# Design review: a nanobody against a DNA-binding phage protein

The target was a DNA-binding phage protein from bacteria, and the sequence used may represent just one domain of it. The binding site was mostly helical and offered a mix of charged side chains, hydrophobic patches and accessible backbone.

Target sequence: MALTVDYRETIANRIQNDPAFARALLDEATSMLLNGETEAARLLMRDLTHGLMGFEGLSKATGTPSKSLHRMLSKAGNPGMDALGAIFRQLTRAVLDAPAAVAHVQPAEALSA

Starting nanobody (VHH, 119 residues): QLQLVETGGGLVKPGGSLRLSCVVSGFTIRNFIMAWVRQAPGKELEWVSSINAFLGYTYYEDSVKGRFTISTDNAKNTLYLQMSSLKPEDTAVYYCARESFYEDGYDYWGQGTQVTVSS

Modelled complex:
């Protein structure tokens, strides 16, 4: 786990700037979940959250407090099926909505929220 | 060394406008989820708005939605909060913050800038 500080930041940044990588990680989290690798799946979902909407954004989208979401997607987390489904739904939307050419994101469109 | 420096606060009448700026050094804001967080007198910290400037995703607390706009100038490594239709309940110290990768909350903060909305 000593590599996880720099490694996790690197993964989150790549999720932001590489939509195909973000999609592959979402698919991998799904596969891990279906294969019973639930801790690994939760940690990938945490990385996706950090690279996409962030935890306050996920909190807004799901109606769940950000502290609870953080705990759910931790090593010690144990989200229920409804919470897990709601989180997956939001991660999927964020990945599918990401601009295909994120490397040239236009500042005016990105800043016009 | 990491630094976040907020400016642009002040005294303004209800219905007025202010633009807060947060100049960041030591990291590239486009690579992180950046946020504005505020603390009203006697109150707890309250998340106001977040931005993923790389993907263009923005999020707002319900009471500021439609009145506040979060944005970045990536060339200046600067985060902004444009505030309009200001109300007395918006009176607070406003902090620029970076969302933590590892724990709930934020790992770096500015010193804050005071916004006071009063007649």

All structures and binding outcomes here were computational estimates, and none was measured. Residues are numbered sequentially along each chain, not by an antibody scheme. Each candidate was made from the working design, meaning the best one up to that point, and compared with it. Changes always refer to the binder, whose three binding loops are CDR1, CDR2 and CDR3.

## The CDR2 tip and neighbouring loops

Candidate 1 combined p.Phe54Glu with p.Leu55Met and scored far below the starting design. In CDR2, Phe54 had rested against target Gln16 and Asn17, and Leu55 against target Leu52. The altered nanobody could not be placed reliably on the target, so there were no new contacts to read, and neither change could be blamed alone.

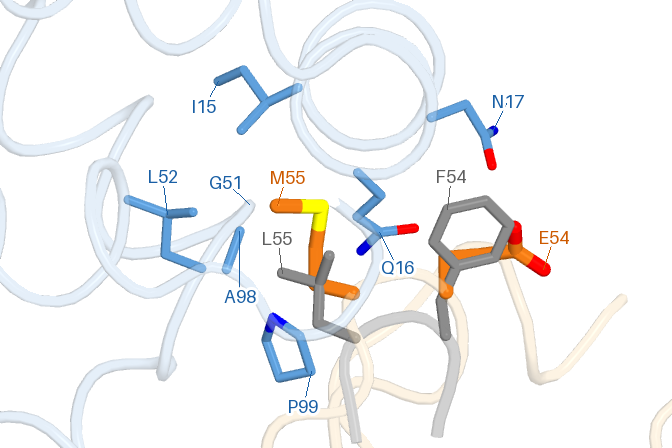
The changes p.Phe54Glu and p.Leu55Met near target Gln16, Asn17 and Leu52, with old side chains in gray, new ones in orange and target residues in blue. Throughout, dashed lines are the polar contacts of just the one model drawn; the text goes by what most predictions agree on, which may be fewer bonds.

Candidate 2, p.Ile33Val, was far less likely to bind, by the model. Ile33 in CDR1 had only grazed target Gln16, His50, Leu52, Met53 and Gly54, yet removing one methyl group left no dependable binding geometry. Such light contacts did not explain the loss, although the side chain may have helped support the binder's own loops.

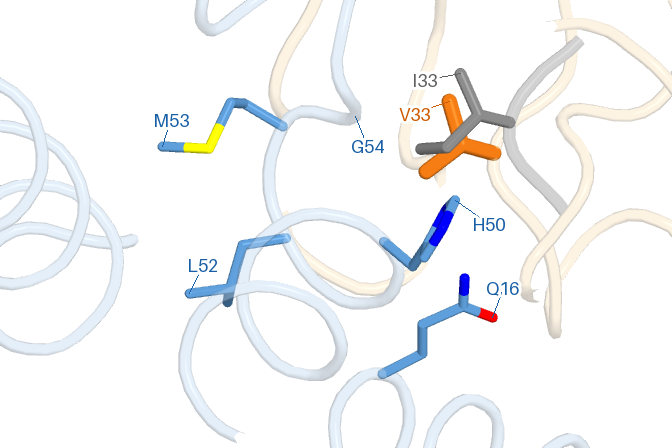
The change p.Ile33Val beside target Gln16, His50 and Leu52 through Gly54.

Pairing p.Ile33Val with p.Tyr102His in candidate 3 was predicted to be very harmful. Tyr102 in CDR3 had hydrogen-bonded to the backbone of target Val5 and lain against Val5 and Arg8. No trustworthy complex emerged, but the valine alone had already had that effect, so the histidine's role remained unknown.

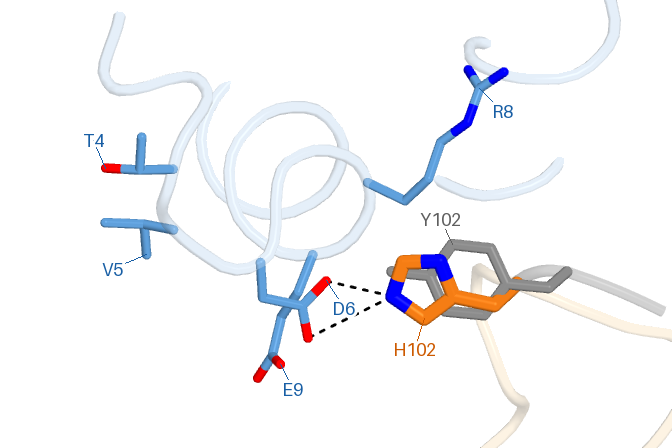
The change p.Tyr102His near target Val5 and Arg8.

Candidate 4 carried p.Phe54Lys and scored above the starting design. Lysine kept the packing that phenylalanine had made with target Gln16 and Asn17 and added a hydrogen bond to Asn17. A long chain ending in a hydrogen-bond donor plausibly suited these amides better than an aromatic ring did. This became the working design.

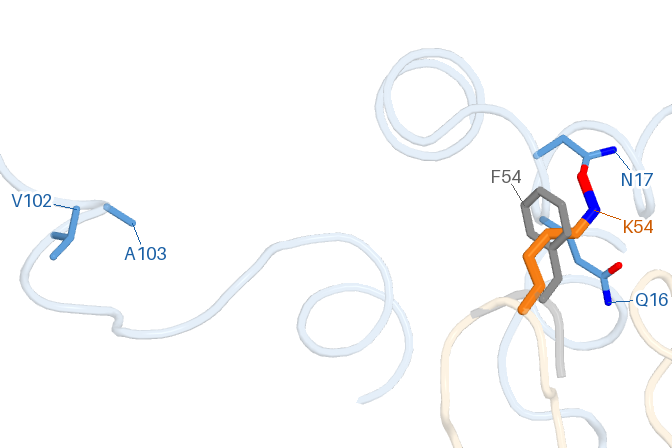
The change p.Phe54Lys beside target Gln16 and Asn17.

## CDR1 and the loops alongside it

With p.Arg30Tyr and p.Glu99His, candidate 5 scored far below the working design. Arg30 in CDR1 had merely brushed target Gln16, whereas Glu99 in CDR3 had sat against target Gly54 and hydrogen-bonded to the backbone of Phe55. The new complex was too uncertain to interpret. Losing the glutamate's backbone bond was a plausible cause, but the changes were not separated.

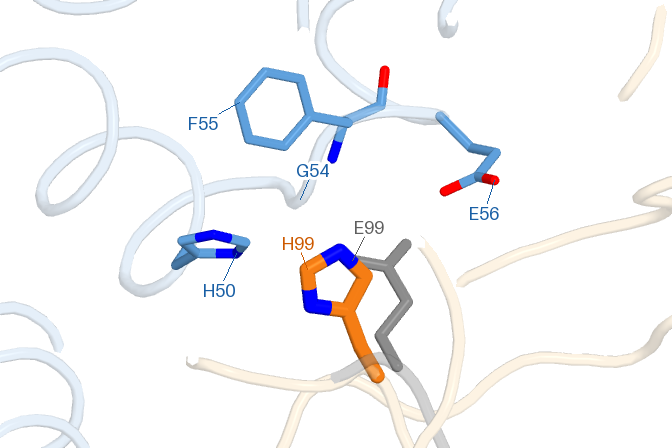
The change p.Glu99His near target His50, Gly54, Phe55 and Glu56.

In candidate 6, p.Arg30Ser was predicted to be helpful. Serine, like arginine before it, made only marginal contact with target Gln16, so the contacts did not account for the gain. Ser30 joined Lys54 in the working design.

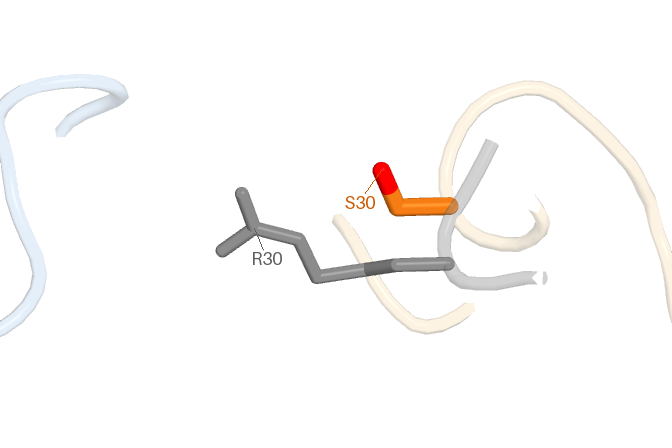
The change p.Arg30Ser, with no target residue close enough to be drawn.

Candidate 7, p.Asn31Arg, scored about level with the working design. This CDR1 position still packed against target Asn13, and arginine added a salt bridge to target Glu9, while binder Lys54 lost its packing against target Asn17. The two effects may have offset each other, and the candidate was set aside.

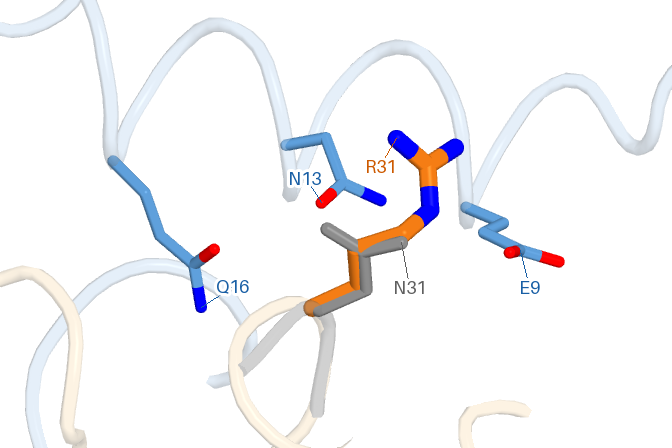
The change p.Asn31Arg with target Glu9, Asn13 and Gln16.

## The loops around target His50 and the N-terminal helix

Together, p.Glu99Asn and p.Tyr102Phe made candidate 8 far less likely to bind, by the model. Both original CDR3 side chains had hydrogen-bonded to target backbone, Glu99 at Phe55 and Tyr102 at Val5. Asparagine is shorter than glutamate and uncharged, and phenylalanine lacks tyrosine's hydroxyl, so either bond could have suffered. No reliable structure was available to tell which.

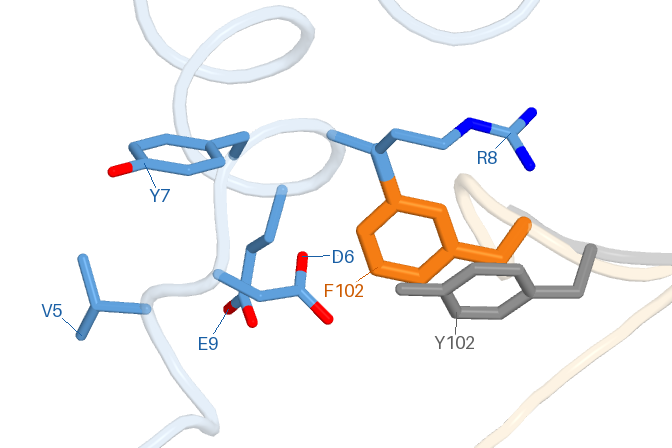
The change p.Tyr102Phe alongside target Val5 through Glu9.

Candidate 9 introduced p.Ile33Ser and p.Lys54His, a pair predicted to be very harmful. Binder Ile33 had lightly touched target His50 and Leu52 through Gly54, and binder Lys54 had lain against target Gln16 and Asn17. The model found no convincing placement afterwards. This fitted the earlier sensitivity of position 33, though the histidine may also have contributed.

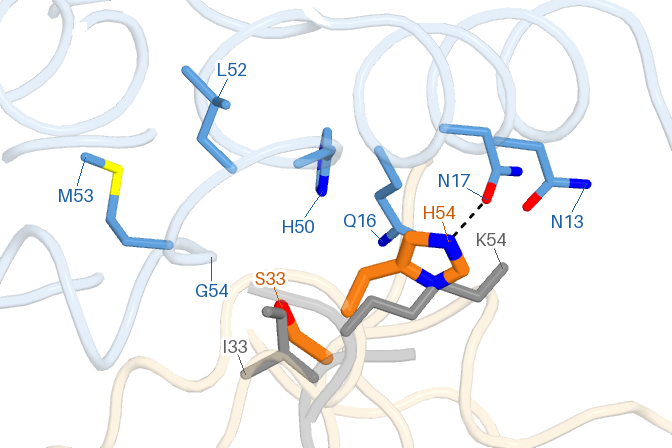
The changes p.Ile33Ser and p.Lys54His near target Gln16, Asn17, His50 and Met53.

Candidate 10 joined p.Asn31Arg to p.Phe101Leu and scored above the working design. Arg31 again formed a salt bridge with target Glu9, and binder Lys54 again lost its packing on target Asn17. In CDR3, Leu101 kept the bonds from its own backbone to target Arg8 and His50 and still packed against Glu9 and His50, but exchanged packing on Ala12 for Arg8.

Nearby, binder Glu99 gained a hydrogen bond to the backbone of target Glu56, and binder Tyr102 gained packing and a backbone bond at target Thr4. Since Arg31 alone had been neutral, leucine may have let CDR3 settle more closely, although it was never tested without the arginine. Both changes entered the working design.

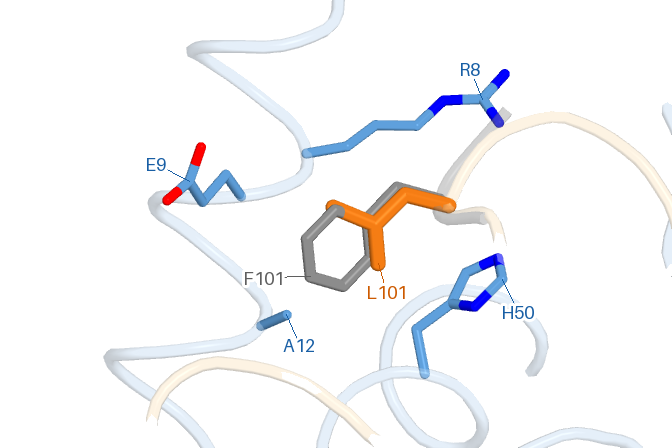
The change p.Phe101Leu among target Arg8, Glu9, Ala12 and His50.

## The CDR2 tyrosines and the CDR1 edge

Candidate 11, p.Tyr57Leu, scored far below the new working design. Tyr57 had packed against target Leu52 and Ala94 and hydrogen-bonded to the backbone of Ala94 and Ala98. Leucine, shorter and without a hydroxyl, kept only the Leu52 contact. Binder Phe32 also lost its packing on target Glu9, and binder Tyr102 lost some contacts with target Thr4 and Val5, suggesting a wider shift.

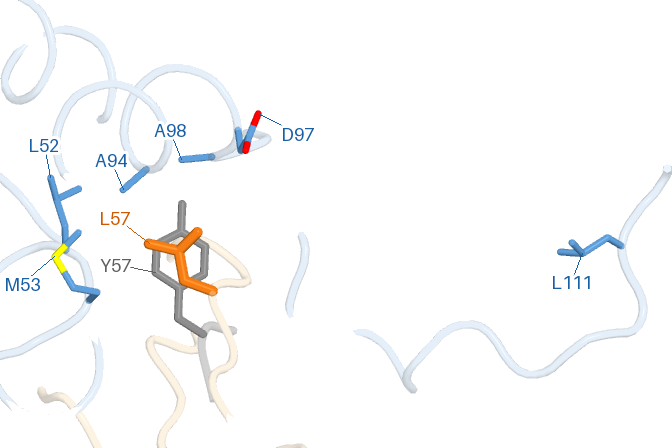
The change p.Tyr57Leu near target Leu52, Ala94 and Ala98.

For candidate 12, p.Tyr59His was predicted to be very harmful. Histidine packed against target Met53 and Gly57 just as tyrosine had, and the backbone of binder Ser100 even gained a bond to target His50. The contacts left the drop unexplained, though a smaller, more polar ring may have covered this patch less well.

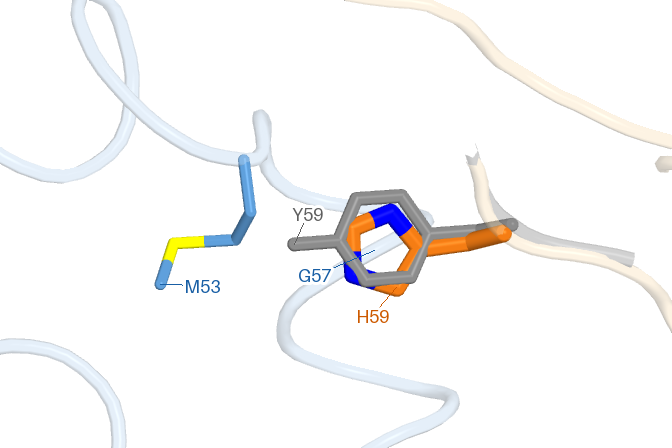
The change p.Tyr59His against target Met53 and Gly57.

The change in candidate 13, p.Arg31Lys, was predicted to be harmless but brought no gain. Lysine retained the packing against target Asn13 and lost the salt bridge to target Glu9, further suggesting that this bridge contributed little. The working design kept Arg31.

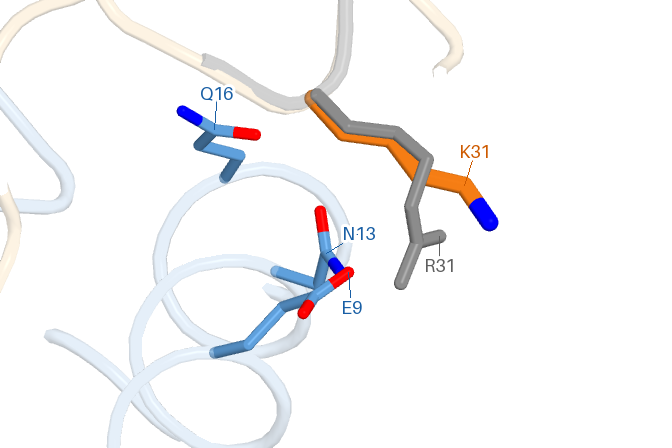
The change p.Arg31Lys beside target Glu9, Asn13 and Gln16.

By the model, p.Tyr59Val left candidate 14 far less likely to bind. Valine touched target Gly57 and Lys60 but no longer packed on Met53. Binder Trp47 lost its packing on target Lys60, and binder Tyr57 and Glu99 lost their bonds to the backbone of target Ala98 and Glu56, respectively. Taken with the histidine result, this suggested that the position needed tyrosine's larger ring.

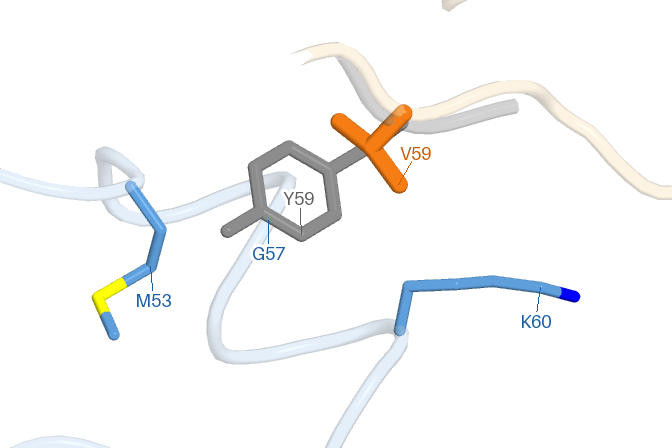
The change p.Tyr59Val with target Met53, Gly57 and Lys60.

## CDR3 beside target His70

Candidate 15, p.Glu103Tyr, scored about the same as the working design. Both side chains only skimmed target His70, which probably left room for very different chemistry. Packing of binder Tyr57 on target Leu52 and of binder Tyr102 on target Thr4 disappeared without evident cost. The change was not carried forward.

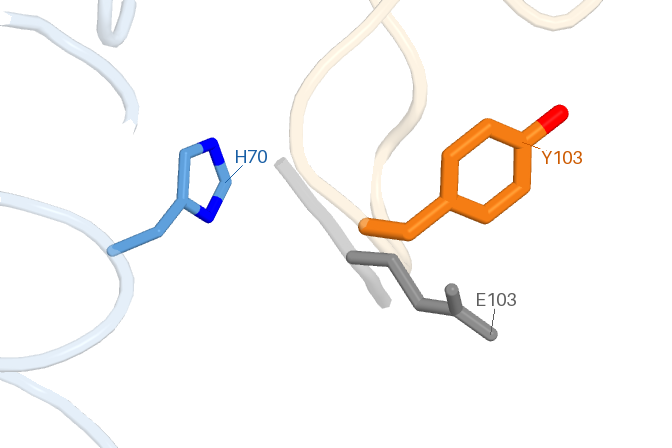
The change p.Glu103Tyr near target His70.

In candidate 16, p.Asp104Ala was predicted to be harmless, with no clear benefit. Alanine gave up aspartate's hydrogen bond to target Ser66 but stayed against Lys67 and His70, so that bond appeared dispensable. Elsewhere, binder Ser100 gained a backbone bond to target His50, binder Glu99 stopped packing on target Phe55, and binder Tyr102 let go of target Thr4. Asp104 stayed in the working design.

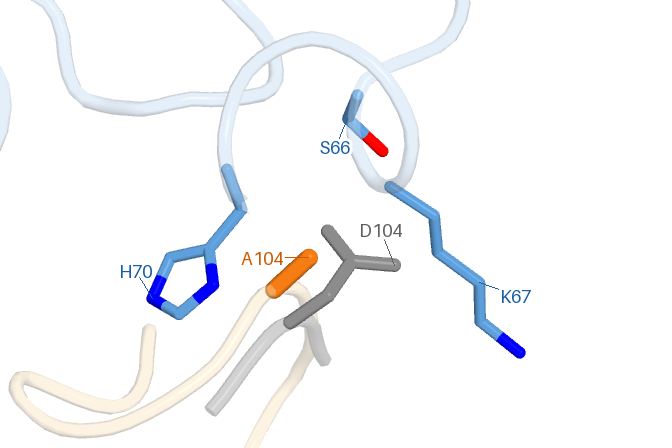
The change p.Asp104Ala beside target Ser66, Lys67 and His70.

## CDR2 and CDR3 along target His50 to Glu56

Candidate 17 carried p.Tyr57Met and scored below the working design. Methionine preserved the packing against target Leu52 and Ala94 and added Met53, but lost tyrosine's bonds to the backbone of target Ala94 and Ala98. Its longer reach may explain why it cost less than leucine, while the remaining deficit pointed to the missing hydroxyl or ring.

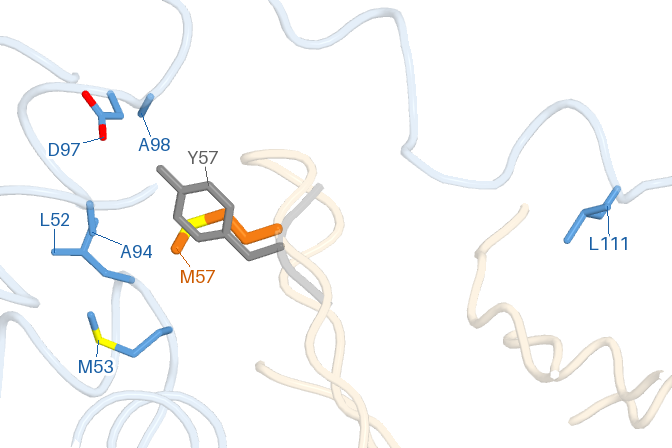
The change p.Tyr57Met among target Leu52, Met53, Ala94 and Ala98.

With p.Leu101Thr, candidate 18 was far less likely to bind, by the model. Leucine's packing on target Arg8, Glu9 and His50 and its backbone hydrogen bonds gave way to packing on target Ala12 alone. Binder Tyr57 and Glu99 also lost contacts, and gains at binder Ile33, Lys54 and Ser100 did not compensate. A small, polar, beta-branched residue probably could not seat the loop as leucine or phenylalanine had.

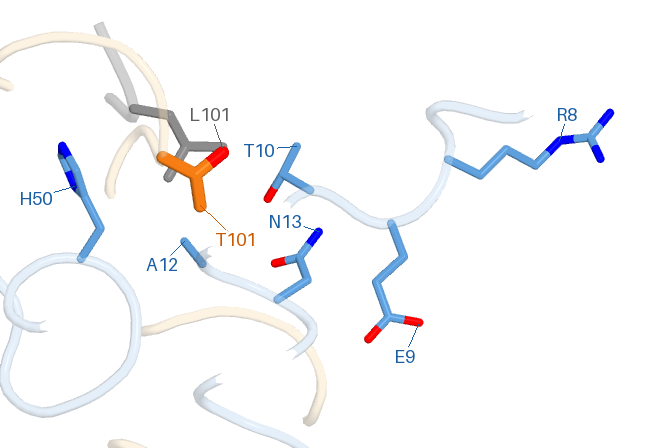
The change p.Leu101Thr near target Arg8, Glu9, Ala12 and His50.

Candidate 19, p.Tyr106Lys, scored far below the working design. Tyr106 in CDR3 had hydrogen-bonded to target Glu56. Although lysine could in principle pair with that acid, no credible complex was predicted, which suggested that the ring positioned the bond or supported the loop.

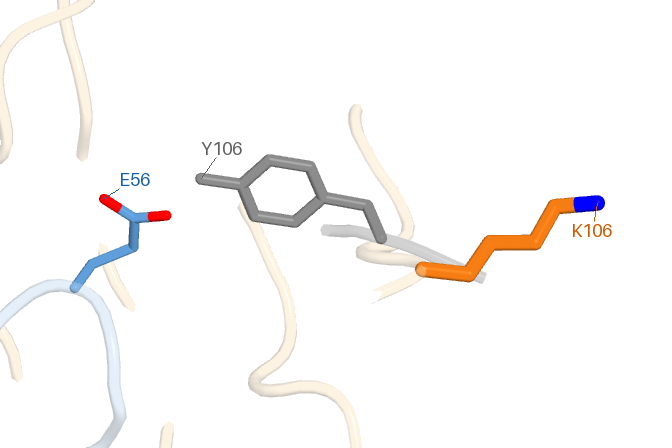
The change p.Tyr106Lys beside target Glu56.

## The whole interface

The best design overall was candidate 10, carrying p.Arg30Ser, p.Asn31Arg, p.Phe54Lys and p.Phe101Leu. It scored far above the starting design, and its interface was predicted with confidence.

Final sequence: QLQLVETGGGLVKPGGSLRLSCVVSGFTISRFIMAWVRQAPGKELEWVSSINAKLGYTYYEDSVKGRFTISTDNAKNTLYLQMSSLKPEDTAVYYCARESLYEDGYDYWGQGTQVTVSS

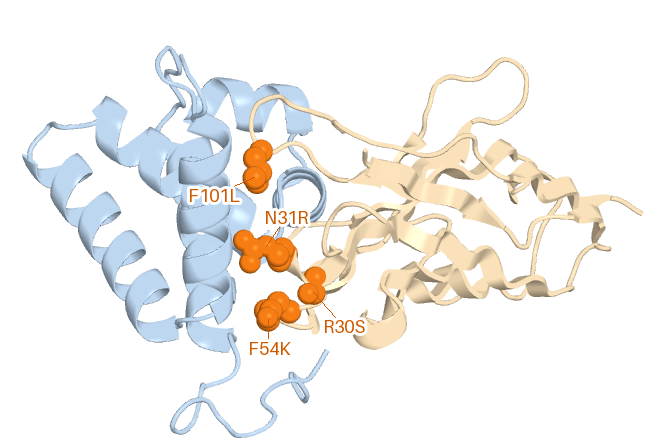
The final complex, with the target in pale blue, the binder in pale orange and side chains that differ from the start as orange spheres.

In CDR2, the predictions favored tyrosine at 57 to reach the backbone of target Ala94 and Ala98, tyrosine at 59 to cover target Met53 and Gly57, and lysine at 54 to donate a hydrogen bond to target Asn17. In CDR3, they favored a sizeable hydrophobic residue at 101, with leucine in the best design, and tyrosine at 106 facing target Glu56. In CDR1, they favored isoleucine at 33 and serine over arginine at 30.

Binder Glu99 and Tyr102 also bonded to target backbone and looked worth keeping, though both were changed only in pairs. Binder Asn52, which bonded to backbone as well, and framework residues Trp47 and Asp62 went untested. Binder positions 31, 103 and 104 tolerated the replacements tried. The predictions argued against shortening Ile33, putting a small polar residue at 101, or trading the tyrosines at 57, 59 and 106 for smaller or non-aromatic side chains.